Mutating a helical minibinder against a cupin domain protein

The starting design is a 78-residue minibinder with three helices, set against a cupin domain-containing protein from Alcaligenaceae. The target sequence may represent just one domain of that protein. Every structure and binding effect here is computed, not measured.

Target sequence: MAALRIRQVRLHKKLSLRKLAELAEVSPGLISQVERGLTQPSLDTLRQIARALDTPLFSLLDDNVEQVAVVRQNERMSIQSASGVQYQRVSPGFGSIEMLAGFLPPGGSSVGQRWSHPAEECVLVTEGQLLVDVGDDQHCLQTGDSCYFNSSLPHAYRNPYDKDVRFIVAITPPSY

Starting design: GRREREANRAIIYLARLLVREVRRHPHRFSGREVRDLAKRLLNKVAFRYRFSPEERNAYLKELIEVAESALRHLRRRR

A model of the two together, with the target as the first chain:
């Protein structure tokens, strides 16, 4: 799931990992991690590696965009909010679709003030009740209800009720 | 930090996508069209990661260079 063309090109040119690192002016550890898909370098660093390999940068890029990515529950990225909402990203950190698992305790809100962003989003309540402010309207969602809206409308998710609420938000393009 | 690593991943993803589009449709793209596509794709990532104008311009230049290099390669004839 990583760009393995670096290793392929390096081995074709009969360069050791340490020699490539020396030529590219990066650590051997970085080369090892990048070749194994354990980290992603900056595009500038990848250009340094391409120059050291005497190959165009685009030839190192796998043009087969990742088709499948699994995010395990214990690997979710938590997204910190200044308000009381807790989000975890359940989608991968790339692509056009962002999905968040949201949690609000009683009295909580997704933002201190309404907010907007250039996207479409749809919220599905999985446990409890959720109040959705969109534009000038409010919509109370029960467990199993959903609400689609243009995210450029000022909006907020709130829990003015006496029990926790859990919900899923799908957003395109990614906004968090 | 962790946010910087995620931004790097996103920029590499955009570079891969641009190269893929150029390879799939080499006759559709002029240099202007490559630049326009790169701008549109980068705007989404720039919003998410709050890039400064300087960062946005630097990334845009890098993405355009990668895509134009690929386009020139595909148009070469012998």
């Amino acid at each position: 799931m990583a760009a393995l063309r670096i290793r392929q090109v390096r081995l074709h040119k009969k360069l050791s990992l340490r020699k490539l690192a020396e030529l590219a002016e990066v650590s051997p550890g970085l080369i090892s991690q990048v070749e194994r898909g354990l980290t992603q370098p900056s595009l500038d660093t990848l250009r340094q590696i391409a120059r050291a390999l005497d190959t165009p940068l685009f030839s190192l890029l796998d043009d087969n965009v990742e088709q499948v990515a699994v995010v395990r529950q214990n690997e979710r990225m938590s997204i910190q909010s200044a308000s009381g909402v807790q989000y975890q990203r359940v989608s991968p950190g790339f692509g056009s679709i962002e999905m968040l698992a949201g949690f609000l305790p009683p009295g909580g809100s997704s933002v201190g003030q309404r907010w907007s962003h250039p996207a479409e989003e749809c919220v599905l309540v999985t446990e409890g009740q959720l109040l959705v402010d969109v534009g000038d309207d409010q919509h109370c969602l029960q467990t199993g209800d959903s609400c689609y809206f243009n995210s450029s409308l000022p909006h907020a998710y709130r829990n003015p009720y006496d029990k926790d609420v859990r919900f899923i938000v799908a957003i395109t393009p990614p906004s968090y | 930090g962790r946010r910087e690593r995620e931004a790097n991943r996103a920029i590499i993803y955009l570079a891969r996508l641009l190269v893929r589009e150029v390879r799939r449709h080499p006759h559709r793209f002029s240099g202007r069209e490559v630049r326009d596509l790169a701008k549109r794709l980068l705007n989404k990532v720039a919003f998410r990661y709050r890039f400064s104008p300087e960062e946005r311009n630097a990334y845009l230049k890098e993405l355009i260079e990668v895509a134009e290099s690929a386009l020139r390669h595909l148009r070469r004839r012998r």

Along binder helix 1, Asn8, Arg9, Ile11 and Ile12 cover the target stretch from Gln40 to Leu43. Binder Tyr13 meets target Phe94 and Gly95, while binder Arg16, Val19 and Arg23 reach target Leu61, Phe58 and Asp63, respectively. Helix 2 contributes Arg48. On helix 3, Glu62 lies against target Leu43, Glu65 pairs with target Arg47, and Val66, Ser69, Ala70 and His73 gather around target Phe58.

There is reason to expect that S69A makes binding neither stronger nor weaker. Serine and alanine both rest against target Phe58 from helix 3, which suggests that the hydroxyl adds little. The starting design remains the running best.

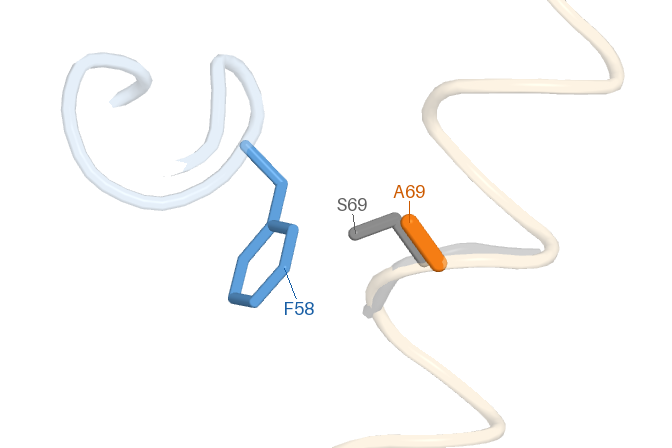
S69A beside target Phe58, with the old side chain in gray, the new one in orange and the target in blue. Here and below, any dashes link polar atoms that lie close in one sampled model; a bond that most other predictions lack is treated as absent in the text.

Per the model, the combination of N8L, E65W and S69F probably impairs recognition of the target severely. Binder Asn8 normally meets target Pro41 and Ser42, Glu65 forms a salt bridge with target Arg47, and Ser69 adjoins target Phe58. All three become hydrophobic, two of them much larger. Crowding is plausible, but the design cannot be placed reliably and no single mutation can be blamed. It is dropped.

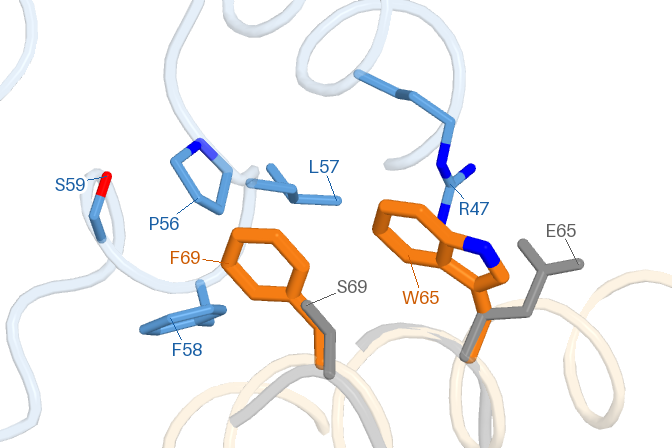
E65W and S69F laid onto the earlier pose, near target Arg47, Leu57 and Phe58.

Under R23K, the interface is predicted to become neither stronger nor weaker. Arg23 on helix 1 pairs with target Asp63 but sits near the like charge of target Arg5. Lysine pairs with target Asp62 instead, so either positive side chain seems to suit this acidic loop. Arginine stays.

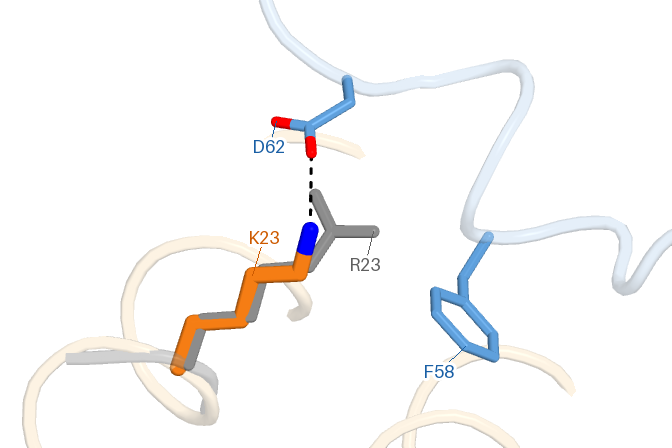
R23K with target Phe58 and Asp62.

Consider R48E, E62T and H73N. Relative to the running best, predicted affinity is neither raised nor lowered. Binder position 48 gives up its salt bridge with target Glu98 and its backbone hydrogen bond and packing with target Tyr176, but escapes repulsion from target Arg89. Binder Thr62 retains target Leu43, sheds the like charge near Asp44 and hydrogen bonds to Arg47. Binder Asn73 still meets target Phe58. The binder shifts and gains helix 1 contacts, so losses and gains may cancel. The mutations are not kept.

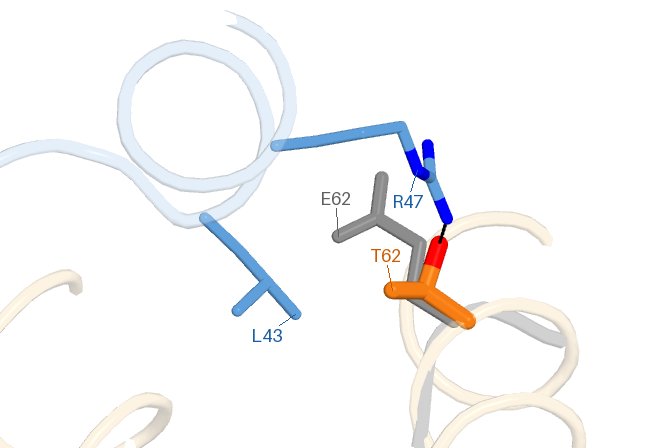
E62T with target Leu43 and Arg47.

There is reason to expect that I11Q, I12K and R48D together make binding much weaker. The two helix 1 isoleucines cover target Leu43 in the running best, and polar replacements would shield that leucine poorly. Aspartate also removes the positive partner of target Glu98. These reasons are inferences, since the design finds no dependable placement. It is set aside.

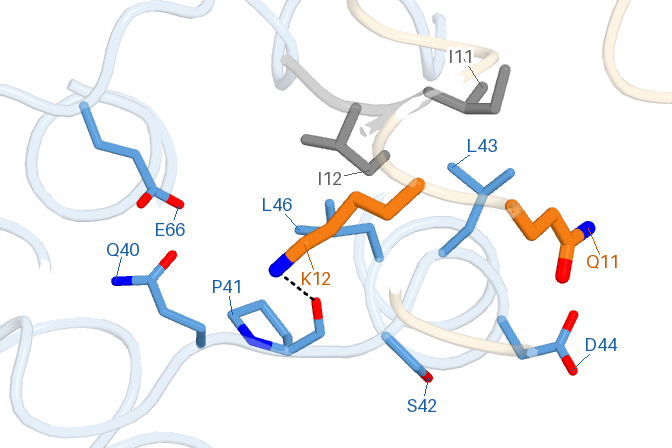
I12K and I11Q around target Gln40, Pro41, Leu43 and Leu46.

Per the model, combining R2M, I12F and V19P probably impairs recognition greatly. Binder Arg2 has no lasting partner, whereas Ile12 and Val19 meet target Leu43 and Phe58, respectively. Proline may disrupt helix 1 and phenylalanine may be too bulky, but the modelled complex is too uncertain to tell. The running best is unchanged.

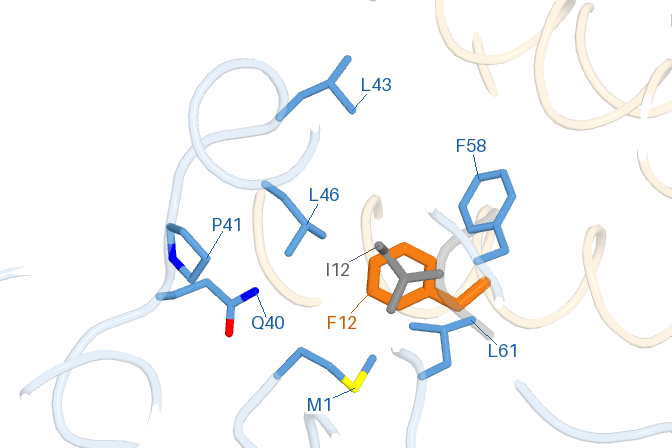
I12F among target Gln40, Leu43, Leu46 and Leu61.

Under R2Q, R16K and H73G, the modelled interface stays about as strong. Binder Gln2 only grazes target Met77. Lys16 keeps the arginine's contact with target Leu61 and adds target Asn64, Val65 and a salt bridge to Glu66. Meanwhile binder Gly73 nearly lets go of target Phe58, and binder Val66 loses it. The added contacts bring no net gain, and the design is not adopted.

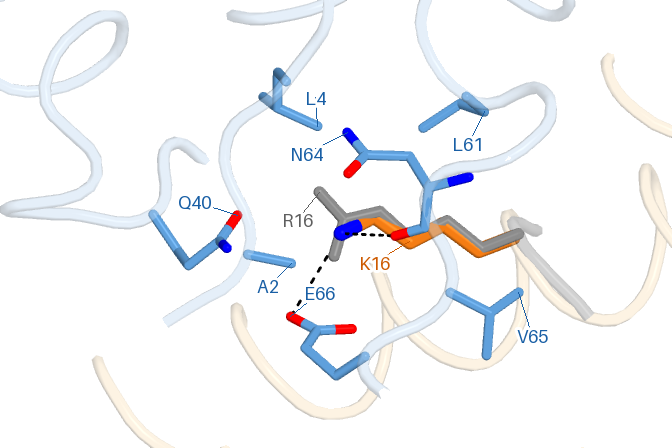
R16K with target Leu61, Asn64, Val65 and Glu66.

Consider R16Q. Relative to the running best, predicted affinity is raised. Glutamine still lies against target Leu61 and adds a hydrogen bond to the backbone of target Ala2. The binder shifts, bringing its Ala15 and Val19 onto target Leu61 and its Ile12 onto target Gln40. A shorter, neutral side chain may let helix 1 settle better than arginine or lysine does. R16Q is carried forward in the new running best.

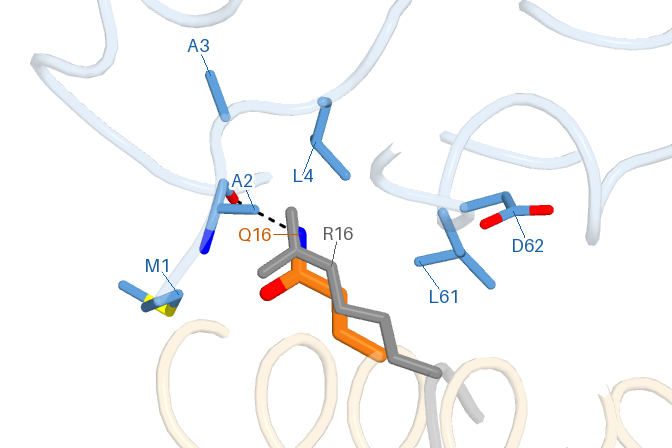
R16Q with target Met1 to Leu4, Leu61 and Asp62.

There is reason to expect that A15G leaves binding about as strong. Without its methyl group, this helix 1 position only brushes target Leu61. Binder Val19 also loses that leucine, while binder Ile12 gains target Leu4. The methyl appears dispensable, but the running best keeps alanine.

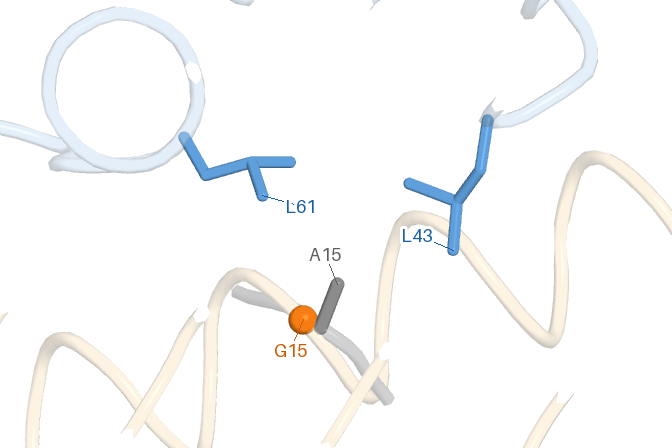
A15G with target Leu43 and Leu61.

Per the model, I12M probably impairs recognition sharply. In the running best, binder Ile12 spans target Gln40, Leu43 and Leu61. Methionine keeps the first two and loses Leu61. The binder moves, separating its Arg9 from target Gln40 and its Ile11 from target Leu43, and new hydrogen bonds from binder Asn8 to the target backbone do not compensate. Both side chains are hydrophobic, so the compact, branched shape of isoleucine seems to matter. Ile12 stays.

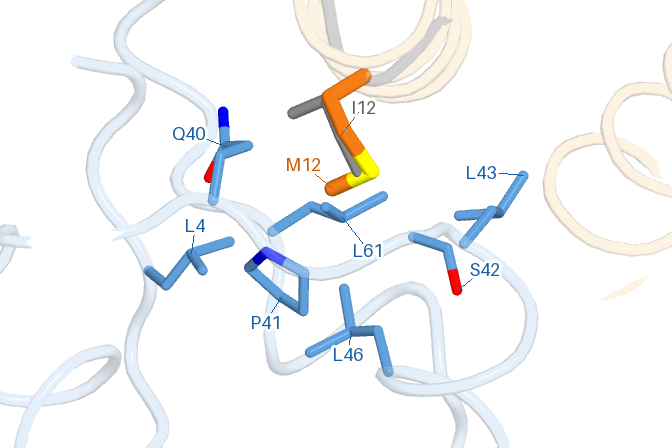
I12M among target Gln40, Leu43, Leu46 and Leu61.

Under A15G, E54R and L74Y, the interface is predicted to become stronger. On helix 3, Leu74 has no regular partner, but tyrosine reaches target Asp62, resting against it and forming a hydrogen bond. Binder position 54 stays off the target, and Gly15 again skims target Leu61. Binder Arg23 gains target Asp63 and Asn64, and binder Leu63 gains target Leu43. Since A15G alone is neutral, tyrosine is a plausible contributor, though its effect is not isolated. All three mutations join the running best.

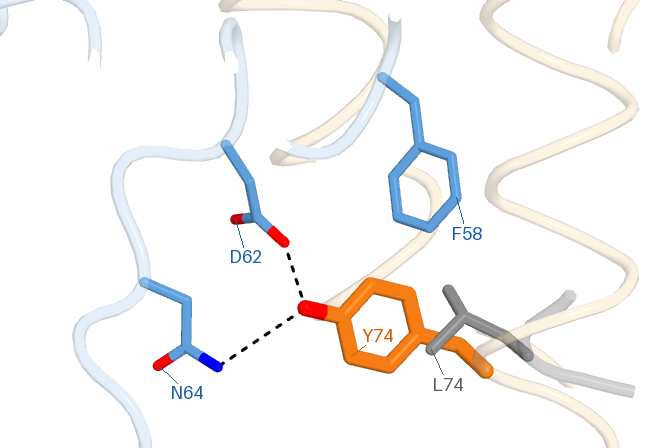
L74Y with target Phe58, Asp62 and Asn64.

Consider P26A, E65Y and V66I. Relative to the running best, computed affinity is raised. Binder Ile66 meets the same target residues as valine: Leu57, Phe58 and Leu61. Binder positions 26 and 65 have no persistent partner before or after, the original Glu65 salt bridge being already absent. Binder Ile12 trades target Leu43 for Pro41. The contacts do not clearly explain the gain, though isoleucine may fill the hydrophobic patch better and alanine may steady helix 1. All three are carried forward.

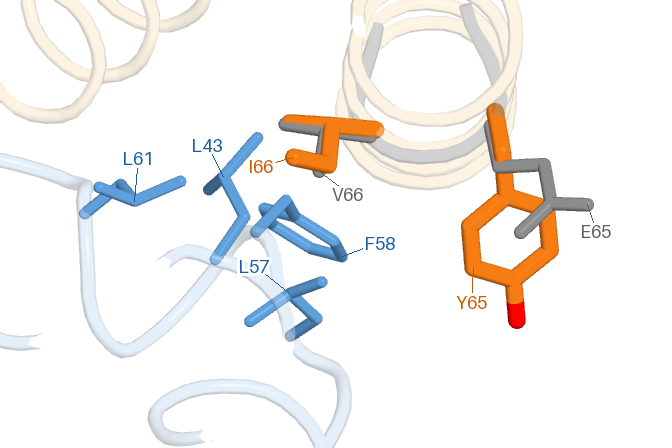
V66I and E65Y with target Leu43, Leu57, Phe58 and Leu61.

There is reason to expect that L63Y, I66T and Y74L, all on helix 3, make binding far weaker. Tyr63 engages target Leu43 more fully than leucine does. However, Thr66 holds only Phe58 of the three hydrophobic target residues, and Leu74 gives up target Asp62. Binder Ile12 also loses target Leu61, and binder Arg23 loses target Asp63. Poorer coverage of both the hydrophobic patch and the acidic loop is a likely cause. The design is dropped.

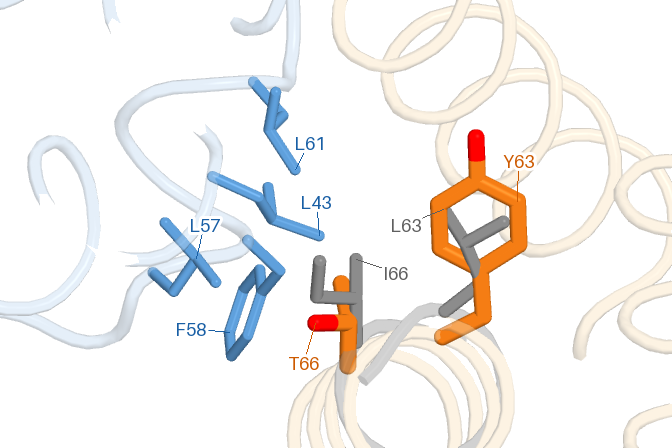
I66T and L63Y with target Leu43, Leu57, Phe58 and Leu61.

Per the model, the set of N8D, Y13E and S69A probably impairs recognition. Binder Asp8 keeps target Ser42 but loses Pro41, and binder Ile12 slips from target Gln40 and Pro41 toward Leu43. Binder position 13, by now beside target Met1, keeps that contact, as Ala69 does with target Phe58. S69A is neutral in the starting design, so suspicion falls on the two new acids in helix 1. None is kept.

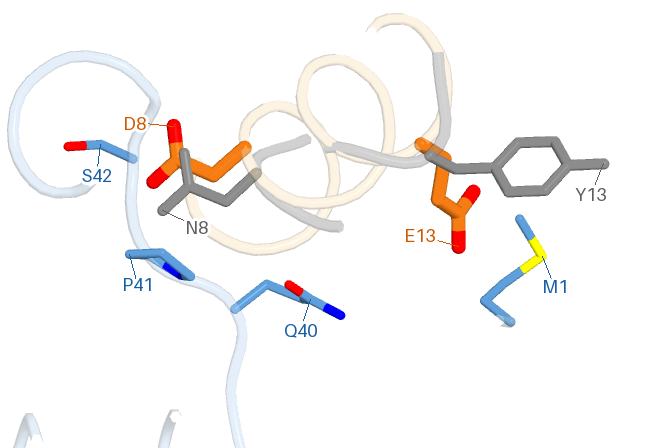
N8D and Y13E with target Met1, Gln40, Pro41 and Ser42.

Under I12T, V19I and I66V, the interface is expected to become much weaker. Binder Thr12 hydrogen bonds to target Gln40 but loses Pro41 and Leu61. Binder Ile19 adds target Leu61 to the valine's contacts with Phe58 and Asp62, and binder Val66 keeps the same partners as isoleucine. Threonine is branched too, but may be too small and polar for position 12, although the other mutations could share the cost. The running best stands.

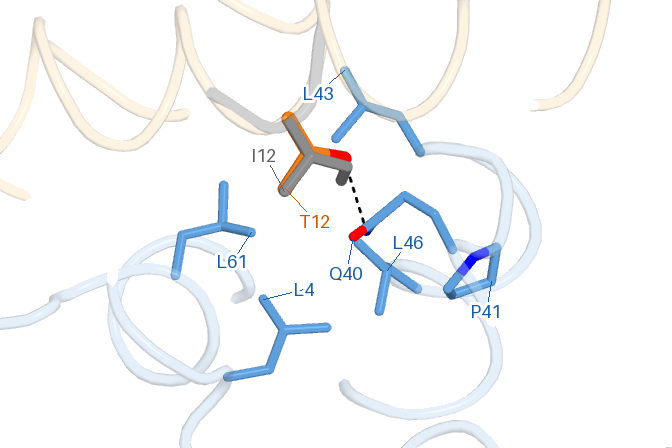
I12T among target Gln40, Pro41, Leu43 and Leu61.

Consider N8D, I12M and E62Q. Relative to the running best, predicted affinity is lowered. Binder Asp8 again loses target Pro41, and Met12 exchanges target Pro41 and Leu61 for Leu43 and Leu46. Binder Gln62 stays against target Leu43 but lacks the charge for the glutamate's salt bridge with target Arg47. Each loss could contribute, and the design is not kept.

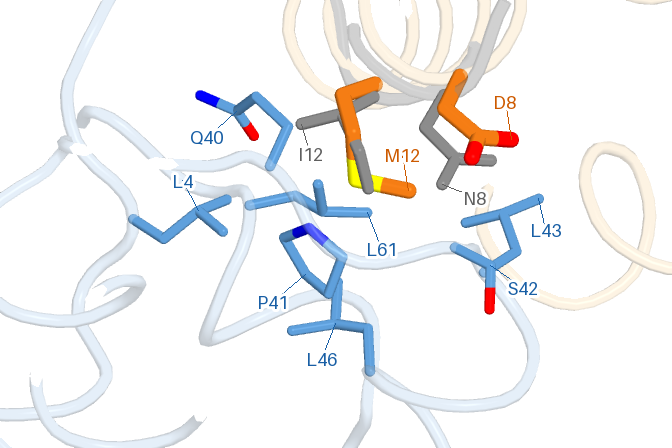
I12M and N8D with target Gln40 to Leu43, Leu46 and Leu61.

The best design overall carries A15G, R16Q, P26A, E54R, E65Y, V66I and L74Y. It is predicted to bind far better than the start, and its interface is modelled with confidence.

Final design: GRREREANRAIIYLGQLLVREVRRHAHRFSGREVRDLAKRLLNKVAFRYRFSPRERNAYLKELIYIAESALRHYRRRR

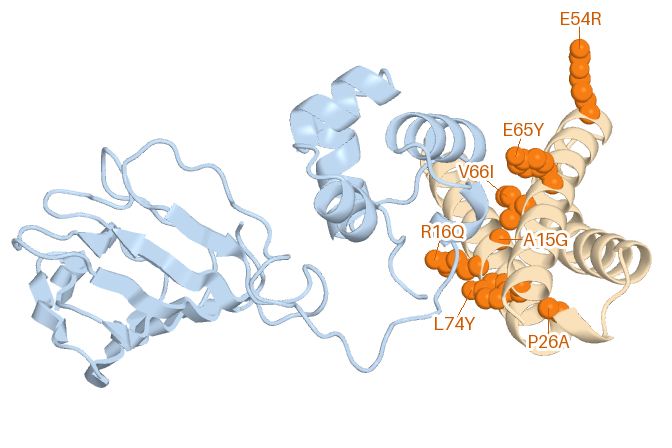
The final complex, with the target in pale blue, the binder in pale orange and the mutated side chains as orange spheres.

The predictions favor a binder whose helices 1 and 3 cover target Leu43, Leu57, Phe58 and Leu61 with branched hydrophobic side chains: isoleucine at 11, 12 and 66, and valine at 19. Ile12 has the clearest support, since even methionine alone is very costly. Around this core, they favor neutral Gln16 on the binder, hydrogen bonding to the backbone of target Ala2. With less direct support, they favor binder Asn8 beside target Pro41, Glu62 opposite target Arg47, and Tyr74 with a positive residue at 23 facing target Asp62 and Asp63.

Small residues appear tolerated at binder positions 15, 69 and 73, and Arg48 seems replaceable. The changes to avoid, mostly judged from combined mutations, are polar residues at 11, 12 or 66, a different shape at 12, acids at 8 and 13, proline at 19 and a bulky ring at 69.